The target is a ferritin from Verrucomicrobiota: MQINSTVNQAINKQIGVELGAYLQYLTISTYFDVEGLSELAAFFKAQAEDERDHAERFINHVVAFNGKLEIPAIEAPLSTVSSVVEAAKLSLDWEMKVTEEINGLMKLAASEGDHITENFLTWFLDEQLEELSTMNRLLKVAKRAGDNELAVEEFMVRQRGRQQPNPPSAGE

The starting design is a 68-residue minibinder: MIRALLDGLDLLIALFVFQVQGSDDEEENRELFRNMVEYYRKKGDEKQVRLVTEVYEAVEEQRRRRRR

Structure prediction before any mutation:
């Protein structure tokens, strides 16, 4: 089955968007790493890797349906993130925009009669719900913490999972 | 489920509805609401500002009724 050229071009644009997100989250991760905020650095590195996976899912779809991959120019990420609040706000705003772009792709696929692409895009709906929730929660915690970035780090540790620590070997 | 919501709503608002209906964390829901209002206002989309506000108020009213 051959993907429609209008849908193919829109997907190529979306691949650029996802790769731009990858670069942006990687830049944010590097900022936190330099600042010594290792839990936030790890979180944003994982987010960057998720966006690379999103781009790969779109690439695989284009290939599977005999489309032409044309990766557009990628806009340089903002390199001036200077706080956890700014990073979280930027990330939440980005995920809201991506959600609307996915909606636009779904509408385009439907209008072109491309029901296979429409179905492919449904995976991203659950993903976007999780992304919105995650970034909104980080923004809330960052605002509450104010200048206390280490408190956000402790929140990140607790969110990764709670394990009962082993008792101290000294008689407890 | 999500497909039925897409037929009648913008996707971002539909995901907002799912989020606020599925969470009792009032502060988290209020934060998402504020950020969505800000997002739509920056775009000049006053219809979506009204819609997201109506949805938020309806969910919060329903939650208050359940506390009886």
């Amino acid at each position: 089955m051959q993907i429609n050229s209008t849908v193919n071009q829109a997907i190529n644009k979306q691949i650029g968007v996802e790769l731009g997100a990858y670069l942006q989250y990687l830049t944010i991760s590097t900022y936190f790493d330099v600042e010594g905020l290792s839990e936030l650095a790890a979180f944003f590195k994982a987010q960057a890797e998720d966006e690379r996976d999103h781009a790969e899912r779109f690439i695989n779809h284009v290939v599977a349906f005999n489309g032409k991959l044309e990766i557009p120019a990628i806009e340089a990420p903002l390199s001036t993130v200077s706080s956890v609040v700014e990073a979280a706000k930027l990330s939440l705003d980005w995920e809201m925009k991506v959600t609307e772009e996915i909606n636009g792709l779904m509408k385009l696929a439907a209008s072109e009669g491309d029901h296979i692409t429409e179905n492919f895009l449904t995976w991203f709906l659950d993903e976007q719900l999780e992304e919105l929730s995650t970034m909104n929660r980080l923004l809330k915690v960052a605002k509450r913490a104010g200048d206390n970035e280490l408190a956000v780090e402790e929140f990140m540790v607790r969110q990764r999972g709670r394990q009962q620590p082993n008792p101290p070997s000294a008689g407890e | 489920m999500i497909r039925a919501l897409l037929d009648g709503l913008d996707l971002l608002i539909a995901l907002f509805v799912f989020q606020v209906q599925g969470s009792d964390d009032e502060e988290e829901n209020r934060e998402l609401f504020r950020n969505m209002v800000e997002y739509y206002r920056k775009k000049g989309d006053e219809k979506q500002v009204r819609l997201v506000t109506e949805v938020y108020e309806a969910v919060e009213e329903q939650r208050r009724r359940r506390r009886r």

The site lies on ferritin's helices, where nonpolar M96, L125, L129 and L132 sit among charged residues such as E100, R137 and K140. The binder meets it with its first three helices. Every residue cited from position 89 upward is the target's, and lower numbers are the binder's. All structures and outcomes here are computed, with binding predicted from a model's interface score rather than measured.

What happens with R3K and L12D, when R3 grazes T122 and L12, in helix 2, rests against M96, T99, E100 and L132?

Prediction: The variant is far inferior to the start by the score and cannot be placed reliably. Burying a charge among nonpolar side chains is the likelier cause.

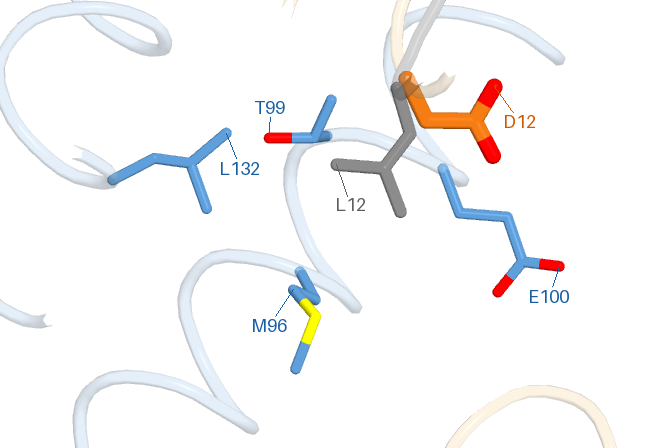
L12D, with the old side chain gray, the new one orange, and target M96, T99, E100 and L132 blue. These views use one predicted model apiece and draw its polar contacts as dashes; some don't hold up in repeat predictions, and the text doesn't count them.

G22 in helix 2 has no steady partner, while N35 in helix 3 touches L92 and hydrogen-bonds to K89. What do G22R and N35S do?

Prediction: The modelled interface improves, and this variant becomes the incumbent, the design on which further mutations are made. R22 reaches L129 and forms a salt bridge with E130, while S35 only brushes L92, M96 and L139. The new bridge may outweigh a lost one between E38 and K89, though neither mutation is tested alone.

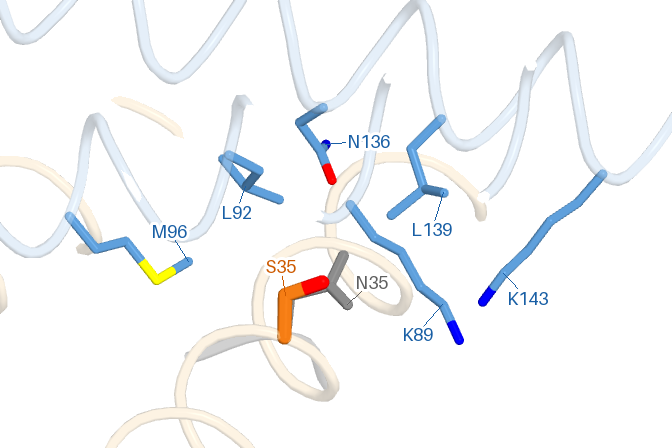
N35S near target K89, L92, M96 and L139.

In helix 3, E28 pairs with R137 and K140, and Y39 lies on M96 and K97 while hydrogen-bonding to E100. How do E28A and Y39E fare?

Prediction: A much weaker binder is expected, with no dependable pose. Alanine cannot form salt bridges, and E39 probably repels E100.

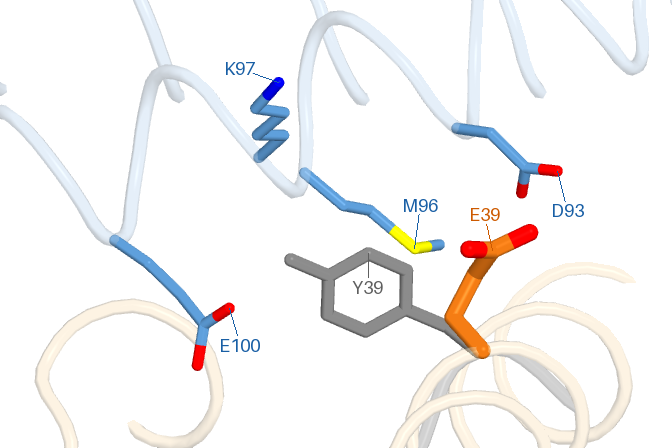
Y39E laid onto the incumbent's pose, beside target M96, K97 and E100.

L12 and Y39 both touch M96 and E100. What follows from L12Y with Y39D?

Prediction: The modelled interface deteriorates sharply, leaving the binder's position uncertain. Tyrosine may crowd the leucine's space, while aspartate would bring like charge toward E100.

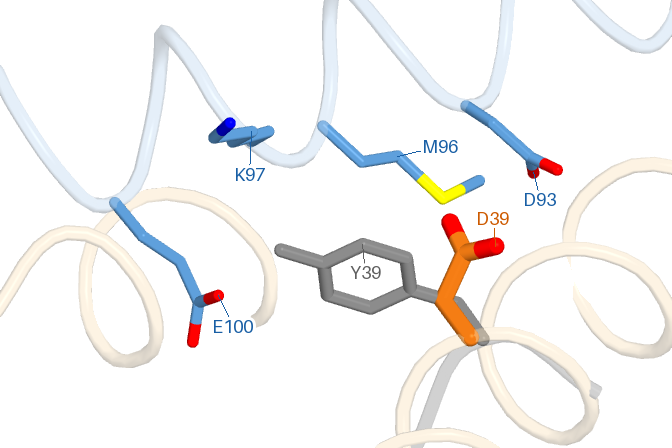
Y39D overlaid on the incumbent's pose, with target M96, K97 and E100.

What about L15N and R22Y, where L15 sits against Q128, L129 and L132, and R22 pairs with E130?

Prediction: By the score, this variant is far inferior. N15 keeps L129 and L132 but loses Q128, Y22 finds no stable partner, and helix 3 gives up contacts with N136. A polar amide on a nonpolar patch and the missing bridge could both contribute.

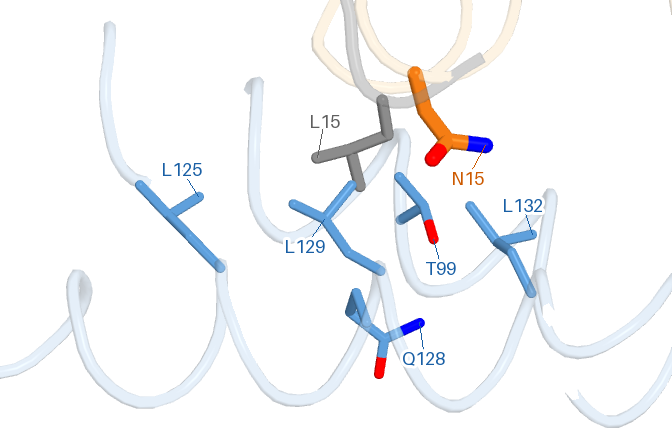
L15N among target Q128, L129 and L132.

Q19 in helix 2 only skims L129 and S133. What if Q19Y accompanies L12Y, at the leucine touching M96 and L132?

Prediction: Expected binding is much weaker, and no trustworthy pose emerges. Both variants with L12Y fare badly, suggesting that its ring fits poorly.

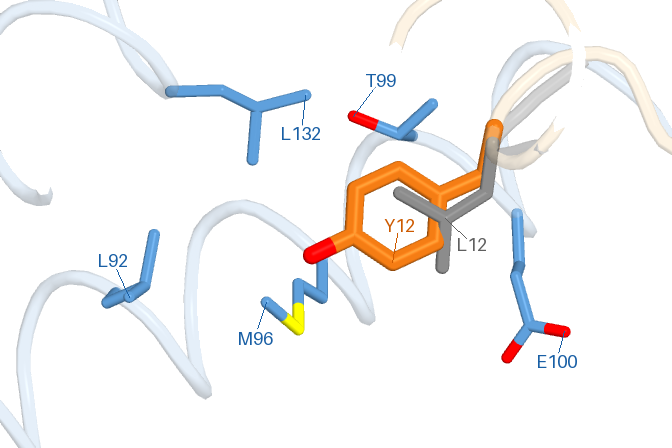
L12Y set on the incumbent's pose, among target M96, T99, E100 and L132.

Early in helix 3, E27 forms a salt bridge with R144, and E31 with K143. Where do E27V and E31R lead?

Prediction: The modelled interface deteriorates greatly, with no reliable placement. Both acids are gone, and R31 presumably faces repulsion from this basic patch.

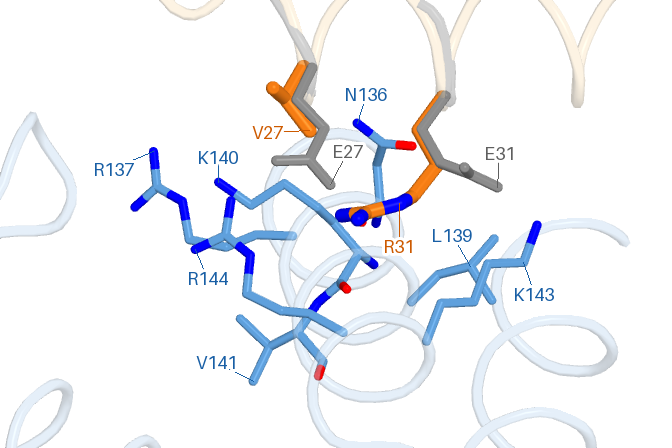
E27V and E31R laid onto the incumbent's pose, near target K140, K143 and R144.

How do L12M and E28F compare, given that L12 spans M96, T99, E100 and L132, and E28 bridges to R137 and K140?

Prediction: This is expected to be a weaker binder. M12 retains only M96 and T99, while F28 lies on S133, N136 and R137 without salt bridges. Gains elsewhere, including a hydrogen bond from Y40 to E100, apparently fail to compensate.

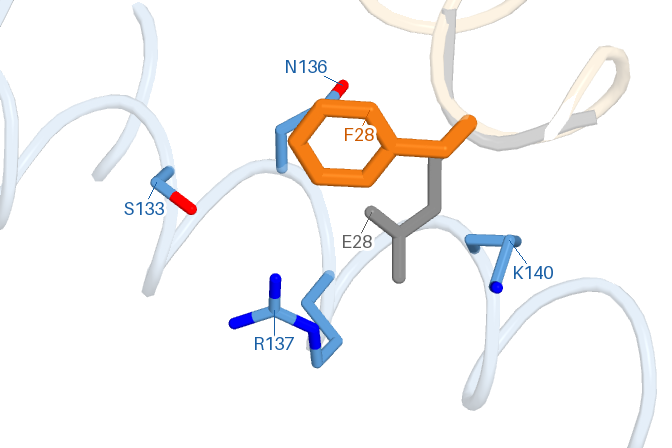
E28F beside target S133, N136, R137 and K140.

Y39 covers M96, K97 and E100, and K42, a turn along the helix, pairs with D93. What comes of Y39T and K42Q?

Prediction: The variant scores as far inferior and has no clear pose. Threonine is probably too short to replace the ring, and glutamine lacks the charge to pair with D93.

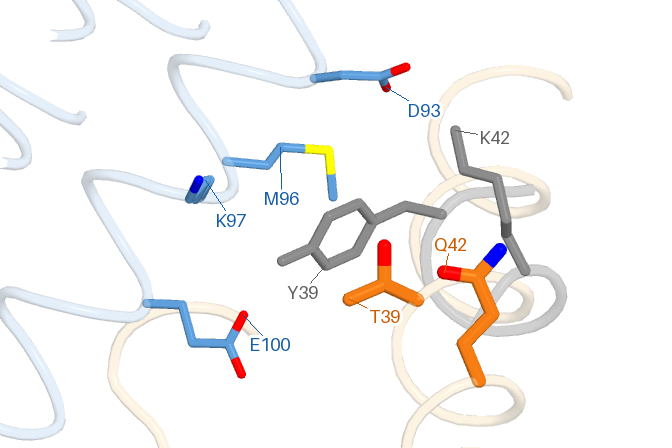
Y39T and K42Q with target D93, M96, K97 and E100.

In helix 2, L11 nestles among T99, I102, N103 and L125, while E27 pairs with R144. What is the effect of L11Q and E27Y?

Prediction: The modelled interface deteriorates severely. Q11 loses T99 and I102, Y27 touches K140 and R144 without a salt bridge, and L12 slips off L132. Poorer nonpolar packing and lost charge pairing may both matter.

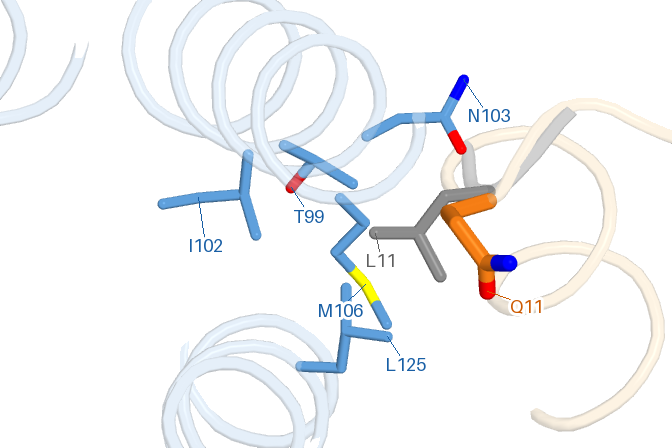
L11Q among target T99, I102, N103 and L125.

And Q19F with E31I, where Q19 skims L129 and S133, and E31 touches N136 and L139 while bridging to K143?

Prediction: This variant is expected to be a stronger binder and becomes the incumbent. F19 settles on L129 and S133, and I31 on N136, L139 and K140, although R22 leaves L129. Added nonpolar packing plausibly repays the lost bridge, but the credit belongs to the pair.

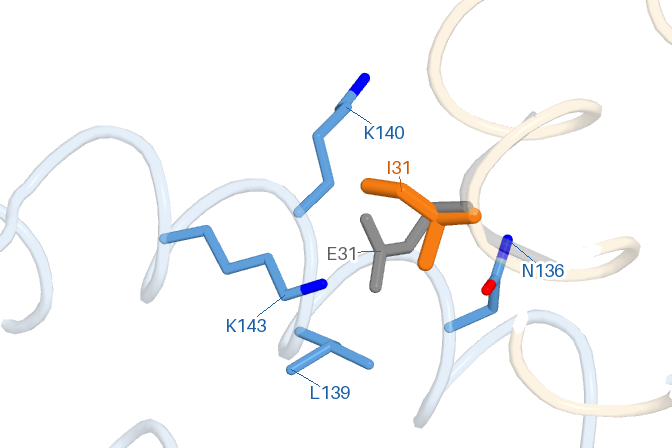
E31I beside target N136, L139, K140 and K143.

Loop residue D10 currently pairs with K107, and F18 in helix 2 leans on L129. What do D10N and F18A bring?

Prediction: The score is essentially unchanged, so the incumbent stays. N10 hydrogen-bonds to E100, and A18 scarcely reaches L129. R22 regains L129 and E130, perhaps offsetting the losses.

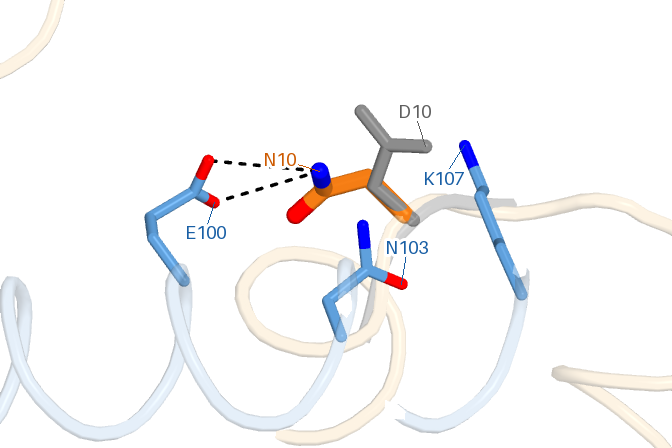
D10N near target E100, N103 and K107.

R3 in helix 1 now rests on T122, and L15 on Q128, L129 and L132. How does the design respond to R3L and L15Y?

Prediction: It is inferior by the score. L3 has no lasting contact, while Y15 keeps the leucine's partners and adds T99 and a hydrogen bond to the L125 backbone. L6 and L11 lose packing, so the larger ring may displace its neighbours.

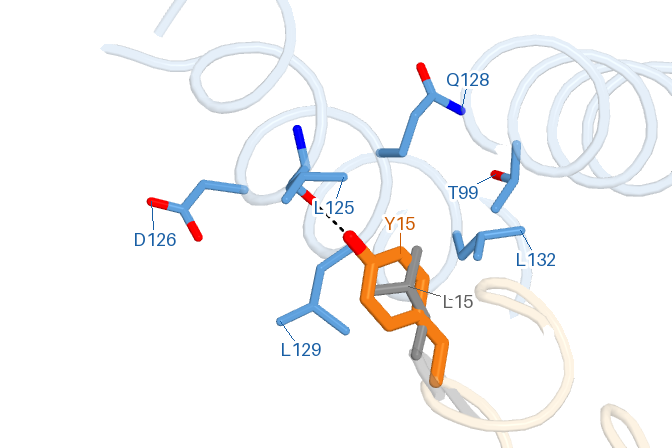
L15Y among target T99, L125, Q128, L129 and L132.

With F18 on L129 and Y39 hydrogen-bonded to E100, what should we expect from F18A and Y39F?

Prediction: The modelled interface holds about level, and neither mutation is kept. A18 touches L129, and F39 still covers M96, K97 and E100 without the hydrogen bond. The ring seems to matter more than its hydroxyl.

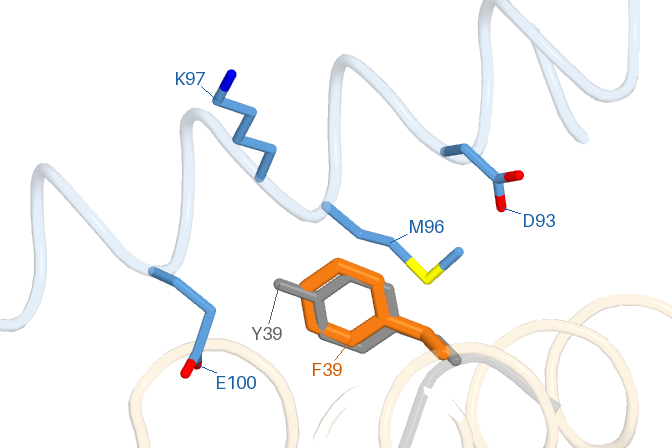
Y39F against target M96, K97 and E100.

What if Y39F, at the tyrosine facing E100, comes instead with E57A, a helix 4 position without steady target contact?

Prediction: Expected binding is about the same, and the incumbent remains. F39 preserves the packing and A57 stays off the target, further suggesting that the hydroxyl is dispensable.

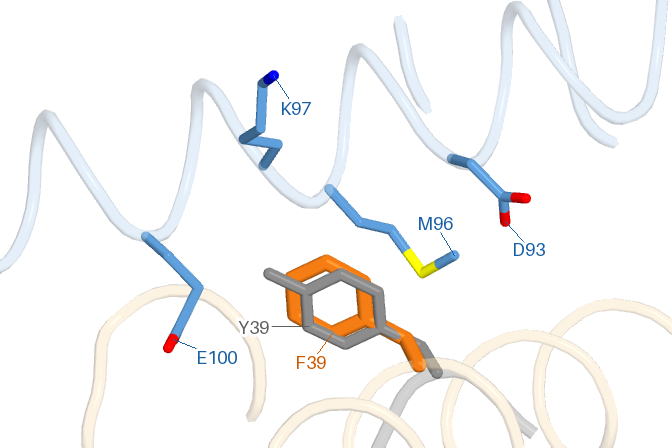
Y39F with target D93, M96, K97 and E100.

D10 pairs with K107, and M36 in helix 3 touches M96. What results from D10V and M36P?

Prediction: A far weaker binder is expected, and its pose is unresolved. Proline probably disrupts the helix, since losing the charge at position 10 is tolerated in the D10N variant.

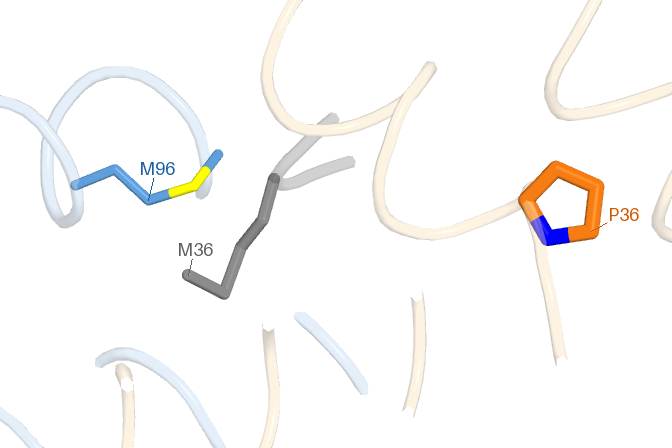
M36P placed on the incumbent's pose, opposite target M96.

F19 lies on L129 and S133, while L32 in helix 3 contacts L92 and N136. How do F19I and L32N turn out?

Prediction: The modelled interface deteriorates steeply, with no credible pose. Isoleucine may lack the ring's reach, and polar asparagine may suit L92 poorly.

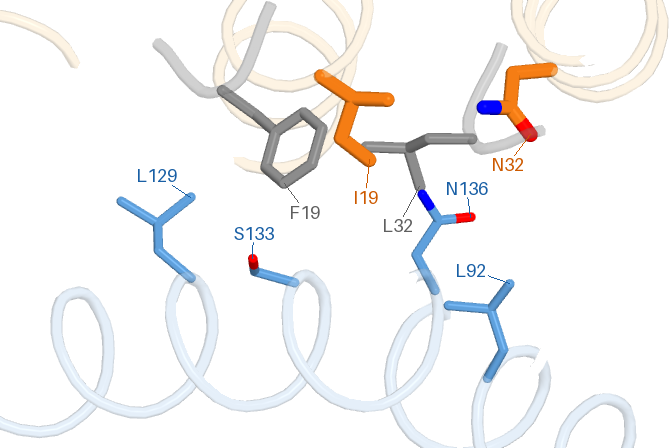
F19I and L32N with target L92, L129, S133 and N136.

What about F18Y, at the ring touching L129, together with L32G, at the leucine against L92 and N136?

Prediction: The score marks this variant as inferior. Y18 still meets L129, but F19 no longer does, and G32 keeps only the backbone hydrogen bond to N136. Glycine likely costs both packing and helix stability.

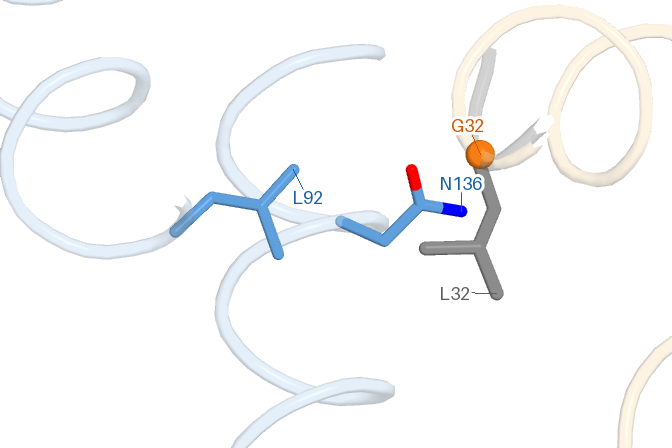
L32G beside target L92 and N136.

E28 bridges to R137 and K140, and Y39 covers M96, K97 and E100. What happens with E28I and Y39N?

Prediction: Much weaker binding is expected, and the binder cannot be placed with confidence. Losing both the acid and the aromatic ring is a plausible explanation.

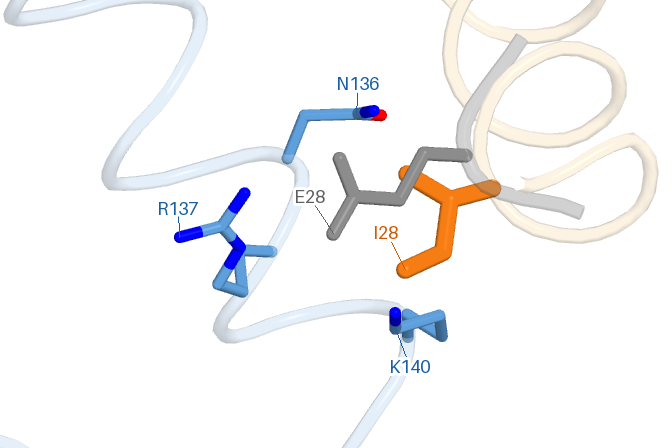
E28I laid onto the incumbent's pose, near target N136, R137 and K140.

The best design carries Q19F, G22R, E31I and N35S, and is far superior to the start by the score: MIRALLDGLDLLIALFVFFVQRSDDEEENRILFRSMVEYYRKKGDEKQVRLVTEVYEAVEEQRRRRRR

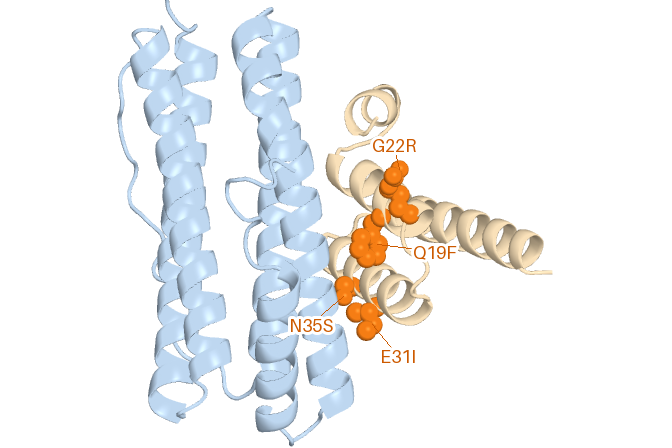
The whole final complex, with ferritin pale blue, the binder pale orange, and side chains that differ from the start as orange spheres.

What, then, does this ferritin want from a binder? The predictions favor leucines at binder positions 11, 12 and 15, against the surface formed by target M96, T99, I102, L125, L129 and L132. They also favor leucine at 32 and an aromatic ring at 39, where tyrosine and phenylalanine serve about equally. F19 and I31 are favored together, apparently for extending the nonpolar packing. R22 and S35 also help as a pair, though neither holds a steady contact in the final model, so its contacts do not explain their value.

Around this core, the favored design sets binder D25, E27 and E28 against the basic patch of R137, K140 and R144, and binder K42 and K43 against acidic D93 and E100. Positions 10, 18 and 57 appear to tolerate some change. Because the mutations come in pairs, individual blame is an inference, but the predictions argue against polar or bulky replacements for the core leucines, removing the acids at 27 and 28, small or acidic residues at 39, and proline or glycine within helix 3.